The target was a tetratricopeptide repeat protein from Bacteroidota: MNTPPTRLQQLLAFYDADPNDAFTIYALATEYRAQEPEKAWGYYEKLLAEHPDYVGTYYHAGKLLEQFDKKNEAEKVYRTGLVVARKAGQQHAASELMQALNACLGLDYEDD

The starting binder was a nanobody, numbered here sequentially along its chain: QVQLQESGGGLVQPGGSLRLSCAASGTSIEYLYMGWYRQAPGKERELVASITPLGRINYAESVEGRFTISRDNVKNTLYLQMNSLKPEDTAMYYCRDIITDSWGQGTQVTVSS

The two are predicted to dock like this:
């Protein structure tokens, strides 16, 4: 008895057919983010390197870097994302990235 | 808005070396997608090397192993070290902030015996 393909299996098939499609790479990163964050990072890093104009990447890549305790790299990703979002005229994305950057730099809790 | 100024070009013999510099102002280069491009007479501009904010580097196949891109965030300067130069490397070389499409004025590299 066969089960239907999972969403992950479907996305991997799309990726195999077109590994340069930014939406498919982003969707894969999203599928891996909760349970396999290092795999998710692999796809976010691919987006940052090969699709720098894909605005949606920067917020989530930055948050994942913070989860890895890499705040300096997260700051760079957020600041780069602000440049990208503003160039694209995406004010909502720019506002979200600014909030994330401020939280990253300002330390909203006493946790070193 | 970043402003970019290249320097370091010149005439060099085949097999020689040059180091190009791209001084940036207005924005910290550390947060930018930066690239070196070149344009030979009669050809389109082509990417030679690029570096992302997180430090991932790509090279054109024709220069890999011979050219090295780097940056100095304190001096806010992008570099291209060009070794083992060949006549086909003759071109005007430009630095670029890839996202904002900001270009320098270019510096000429000529490789001739």

The site was a mostly helical surface. On it, the target's Trp41, Leu48, Ala49, Val77, Val83 and Val84, together with Pro52 in a loop, offered nonpolar patches among charged residues such as Glu45, Glu50 and Lys76. Every structure and binding effect described here was computed, and none was measured.

We begin in CDR3, with I99V. The binder's Ile99 lay against the target's Pro52 and Val84. With this mutation, the complex was predicted to form far less readily, and the model found no reliable placement for the binder. Valine is only one carbon shorter, so the patch apparently demanded a close fit.

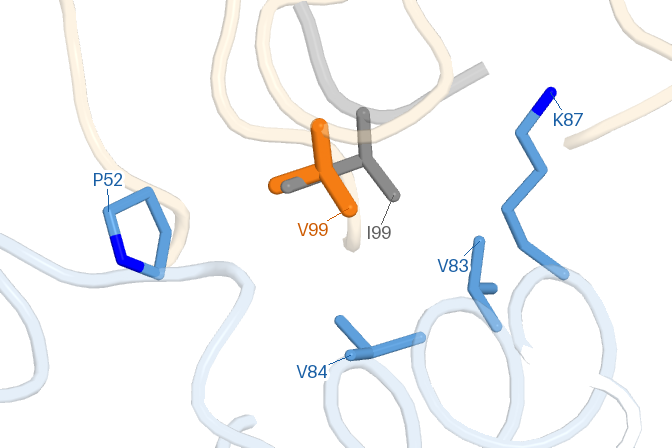
I99V near the target's Pro52 and Val84, with the old side chain gray, the new one orange and target residues blue. Only one of the repeated predictions is pictured each time, with dashes for its possible hydrogen bonds; only those that persist from model to model count as bonds in the text.

Y31F/Y33R changed two tyrosines in CDR1. Tyr31 rested on the target's Lys76 and Arg79 and made a backbone hydrogen bond to Thr80, while Tyr33 touched its Pro52. By the model's reckoning, this design bound far more weakly, with no settled pose. Losing a hydroxyl at 31 or putting a charge beside the proline could each have been responsible.

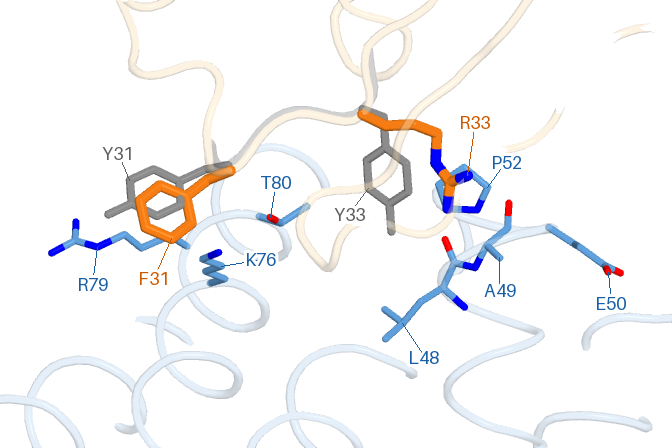
Y31F/Y33R overlaid on the earlier pose, near the target's Pro52, Lys76, Arg79 and Thr80.

T100Y replaced a CDR3 threonine that only grazed the target's Val83 and Lys87. Think of it as a large downgrade to predicted binding. No convincing complex emerged, perhaps because a rigid ring was hard to accommodate at this edge.

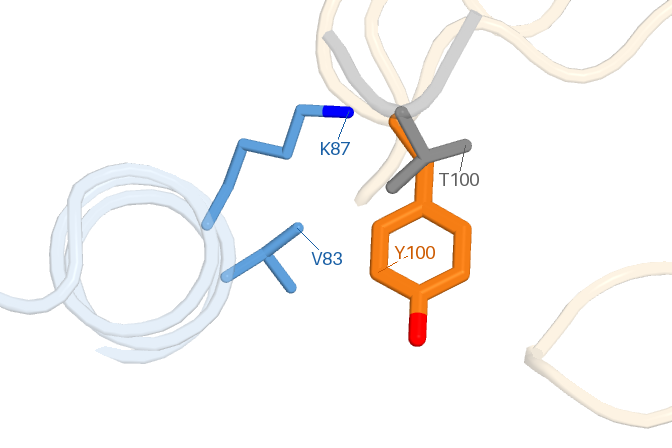
T100Y overlaid on the earlier pose, beside the target's Val83 and Lys87.

Y31Q/P53E exchanged the ring lying on the target's Lys76 and Arg79, along with a CDR2 proline that brushed Lys76 and Thr80. Computed affinity fell sharply, and the binder's position became uncertain. The design had given up both an aromatic face and a proline that may have shaped its loop.

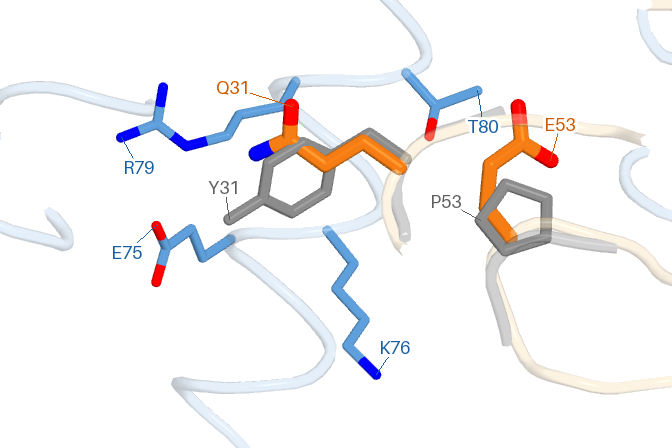
Y31Q/P53E overlaid on the earlier pose, near the target's Lys76, Arg79 and Thr80.

In L54K/I99L, Ile99 was taken from its patch, as was Leu54, which nestled among the target's Trp41, Glu73, Lys76 and Val77. Predicted binding was far weaker than the working design's, and no pose could be trusted. Lysine may have put charge into a partly greasy hollow, while leucine branches differently from isoleucine.

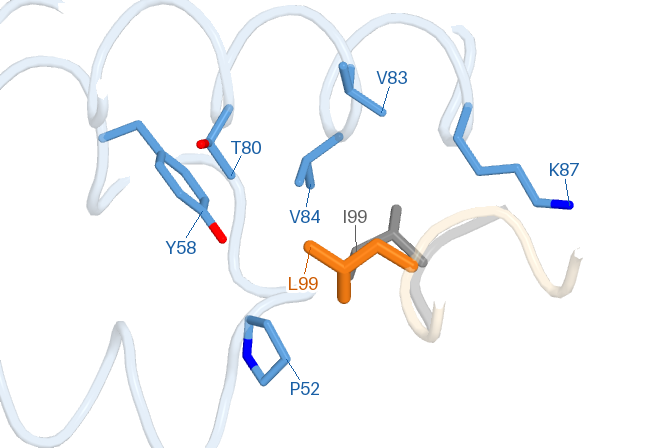
I99L overlaid on the earlier pose, near the target's Pro52, Val83 and Val84.

Y31L/R56K paired a change at Tyr31 with one in CDR2, where Arg56 formed salt bridges to the target's Glu45 and Glu50 and leaned on Ala49. The modelled complex formed far less readily and had no dependable geometry. Lysine kept the charge but lacked arginine's broad hydrogen-bonding tip, though losing the tyrosine might have been enough.

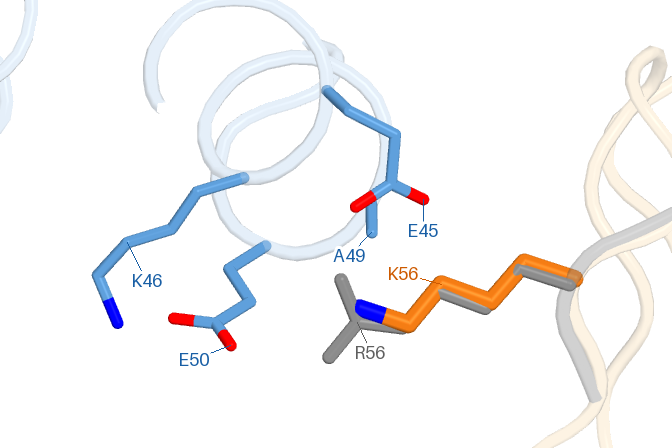
R56K overlaid on the earlier pose, near the target's Glu45, Ala49 and Glu50.

Y33I replaced the ring touching the target's Pro52. The model judged this about as good a binder as the working design, which stayed unchanged. Isoleucine still met Pro52, although the binder's Ile99 lost its contact there. A nonpolar side chain seemed sufficient at 33 in this background.

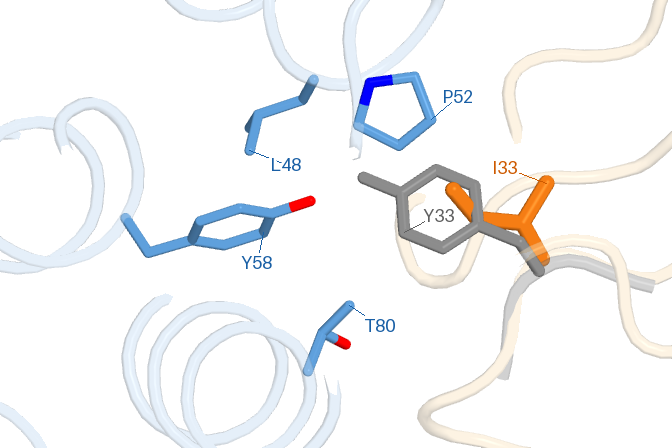
Y33I near the target's Leu48, Pro52, Tyr58 and Thr80.

I99D put an acid in place of the isoleucine covering the target's Pro52 and Val84. This was a severe downgrade to predicted binding, leaving no credible pose. Burying a carboxylate against nonpolar groups is costly, and valine's earlier result suggested that shape mattered too.

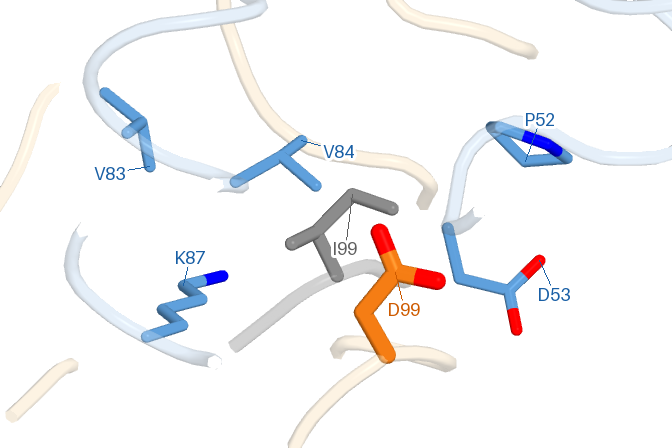
I99D overlaid on the earlier pose, near the target's Pro52, Val83 and Val84.

Y31V/T100V altered the tyrosine on the target's Lys76 and Arg79 and the threonine skimming Val83 and Lys87. Expected affinity dropped steeply, and the model could not place the binder with confidence. Valine closely matches threonine in shape, so suspicion fell on the missing ring, without proof.

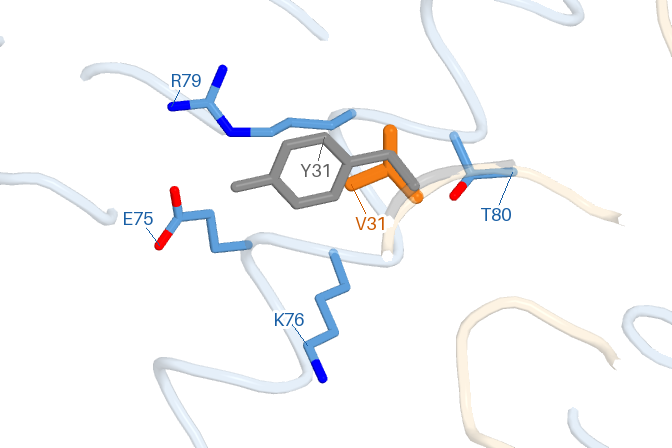
Y31V near the target's Glu75, Lys76, Arg79 and Thr80.

E30Q/T52M came next. The binder's Glu30 formed a salt bridge with the target's Lys76, and its Thr52 sat against Ala49. Predicted binding was stronger, and this became the working design. Met52 reached the target's Leu48 as well as Ala49, and the binder's Leu32 picked up Val83. Meanwhile Gln30 hardly touched Lys76, and Arg56 lost its bridge to Glu50. The added nonpolar contact plausibly outweighed those losses, though neither mutation was tested alone.

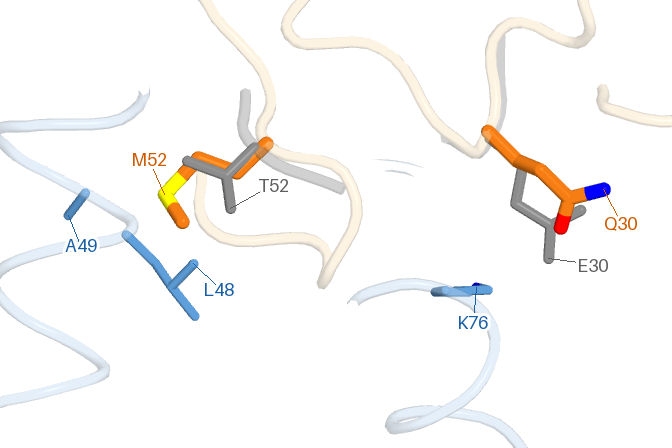
E30Q/T52M near the target's Leu48, Ala49 and Lys76.

Q30E/T100Q then changed two lightly engaged residues, Gln30 by the target's Lys76 and Thr100 by Val83 and Lys87. The complex was predicted to form more readily, so both mutations were carried forward alongside Met52. Glu30 regained its salt bridge, and Gln100 settled against Val83. Either the restored charge pair or glutamine's longer, flexible reach could have helped.

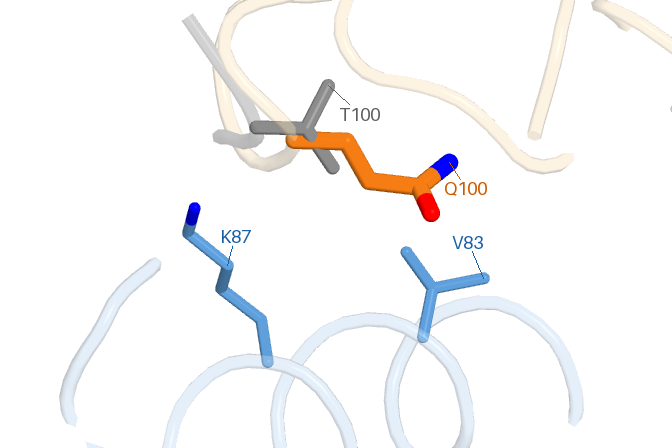
T100Q beside the target's Val83 and Lys87.

Y31W/Y33T returned to the CDR1 tyrosines. Tyr31 still lay on the target's Lys76 and Arg79. Tyr33 by now touched Pro52 and Thr80 and hydrogen-bonded to Tyr58 and the backbone of Leu48. The model rated this a far weaker binder and gave no firm pose. Tryptophan may have been too bulky, or threonine too short for those bonds.

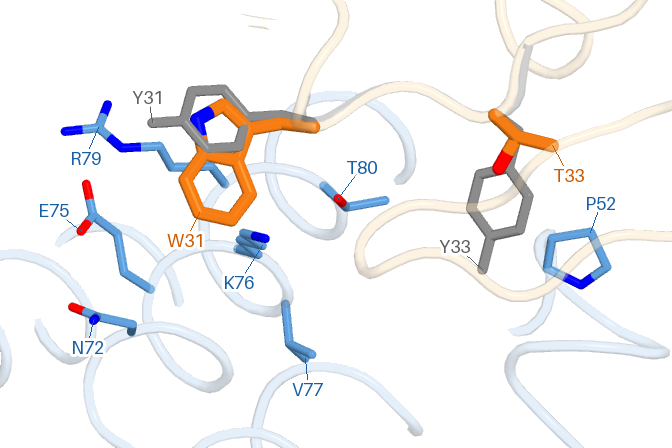
Y31W/Y33T overlaid on the earlier pose, near the target's Pro52, Lys76, Arg79 and Thr80.

L54G removed the side chain seated among the target's Trp41, Glu73, Lys76 and Val77. Think of this as a major loss of predicted binding, with no reliable complex remaining. Glycine presumably left the hollow empty and loosened the loop.

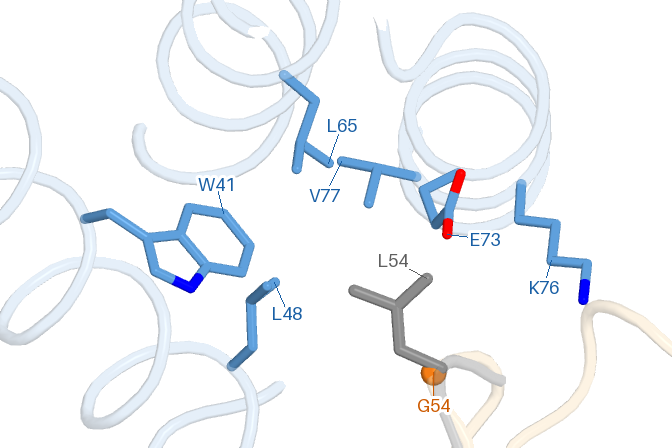
L54G overlaid on the earlier pose, near the target's Trp41, Glu73, Lys76 and Val77.

I98R changed a CDR3 residue that had no consistent contact with the target. Computed affinity rose, and the mutation joined the working design. Arg98 lay against the target's Pro52, while the binder's Arg56 slipped off Ala49. Arginine's length probably supplied the reach. Its charge may also have suited the acidic surroundings, but no new salt bridge appeared.

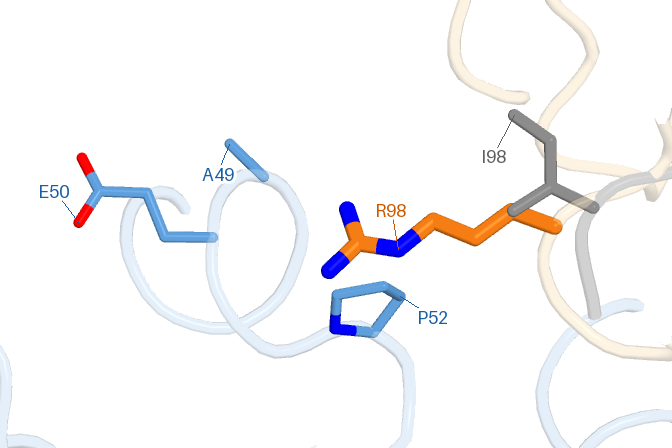
I98R near the target's Ala49, Glu50 and Pro52.

T27I/Y33S replaced a CDR1 threonine that just brushed the target's Val83, and the tyrosine linking Leu48, Pro52, Tyr58 and Thr80. Predicted binding was far weaker than the working design's. Ile27 engaged Val83 and Gln100 gained a backbone hydrogen bond to Lys87, but Ser33 scarcely reached Pro52. The binder's Leu32 and Met52 also lost Val83 and Leu48, respectively. Gains at the rim apparently could not pay for a gap in the middle.

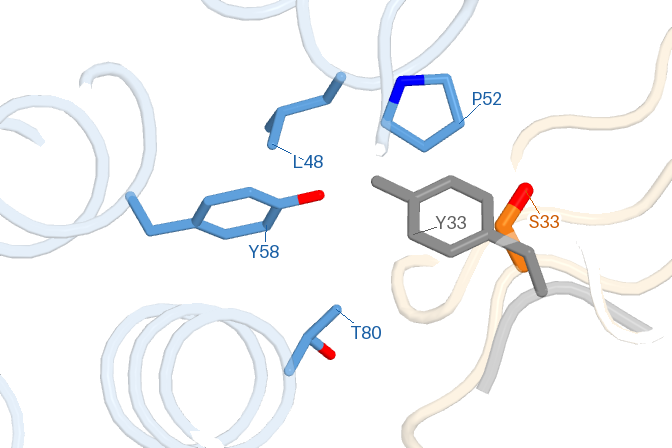
Y33S near the target's Leu48, Pro52, Tyr58 and Thr80.

E30Y/Q100W put aromatics in place of the glutamate paired with the target's Lys76 and the glutamine on Val83. The modelled complex formed far less readily. Tyr30 traded the salt bridge for a hydrogen bond, and Trp100 touched Val83 while the binder's Leu32 lost it. An earlier design had improved without that bridge, so bulk at 100 was a plausible culprit, echoing T100Y.

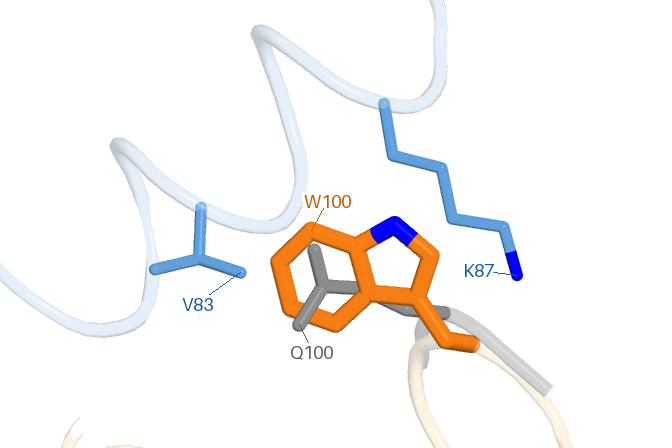
Q100W beside the target's Val83 and Lys87.

P53I/I99V changed the proline now resting on the target's Thr80 and the isoleucine spanning Pro52, Val83 and Val84. By the model's reckoning, this was a much weaker binder. Ile53 added Val77, and the binder's Arg71 no longer sat close to the like-charged Lys76, but Val99 fell short of Pro52. That gap fitted the earlier result for I99V alone, although losing the proline may have contributed.

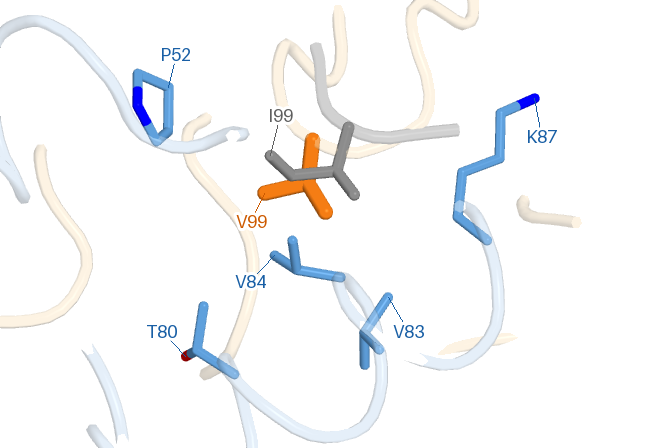
I99V near the target's Pro52, Val83 and Val84.

Y33H/L54Y exchanged the tyrosine bonded to the target's Leu48 and Tyr58, and the leucine beside Trp41 and Val77. It was a large downgrade to predicted binding, and the pose was left unresolved. Histidine may have been too short for the hydrogen bonds, or tyrosine too large for the hollow.

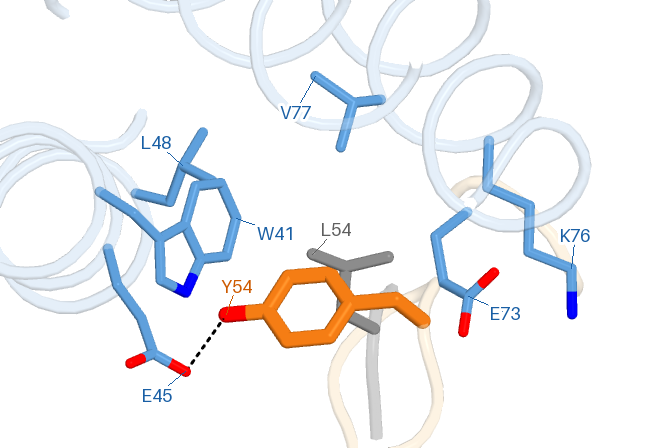
L54Y overlaid on the earlier pose, near the target's Trp41, Glu73, Lys76 and Val77.

The best design overall therefore carried T52M/I98R/T100Q, with Glu30 restored. It was predicted to bind far better than the starting nanobody, through a confidently modelled interface.

Its sequence was: QVQLQESGGGLVQPGGSLRLSCAASGTSIEYLYMGWYRQAPGKERELVASIMPLGRINYAESVEGRFTISRDNVKNTLYLQMNSLKPEDTAMYYCRDRIQDSWGQGTQVTVSS

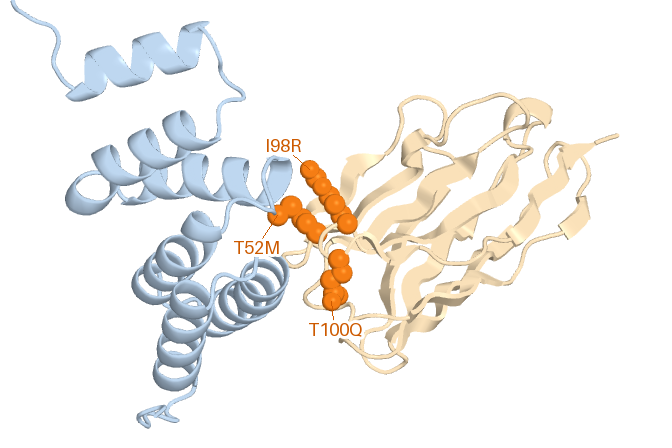
The final complex, with the target pale blue, the binder pale orange and side chains that differ from the start as orange spheres.

So what did this target want? The predictions favored closely fitted nonpolar side chains: leucine at binder position 54 against the target's Trp41 and Val77, and isoleucine at 99 across Pro52, Val83 and Val84. They favored tyrosine at 31, over Lys76 and Arg79, although every replacement there came with a second mutation. At 33 they favored a substantial side chain, with tyrosine providing hydrogen bonds and isoleucine tolerated in the starting background.

Around that core, the predictions favored long, flexible side chains: methionine at 52 reaching the target's Leu48, arginine at 98 on Pro52 and glutamine at 100 on Val83. Of these, only the arginine was tested alone. The binder's Glu30 and Arg56 supplied charges complementary to the target's Lys76 and Glu45, while its Leu32 and Pro53 covered Val83 and Thr80. The changes to avoid, as far as the predictions went, were shrinking or charging positions 54 and 99, putting small polar residues at 33, and placing bulky rings at 54 or 100.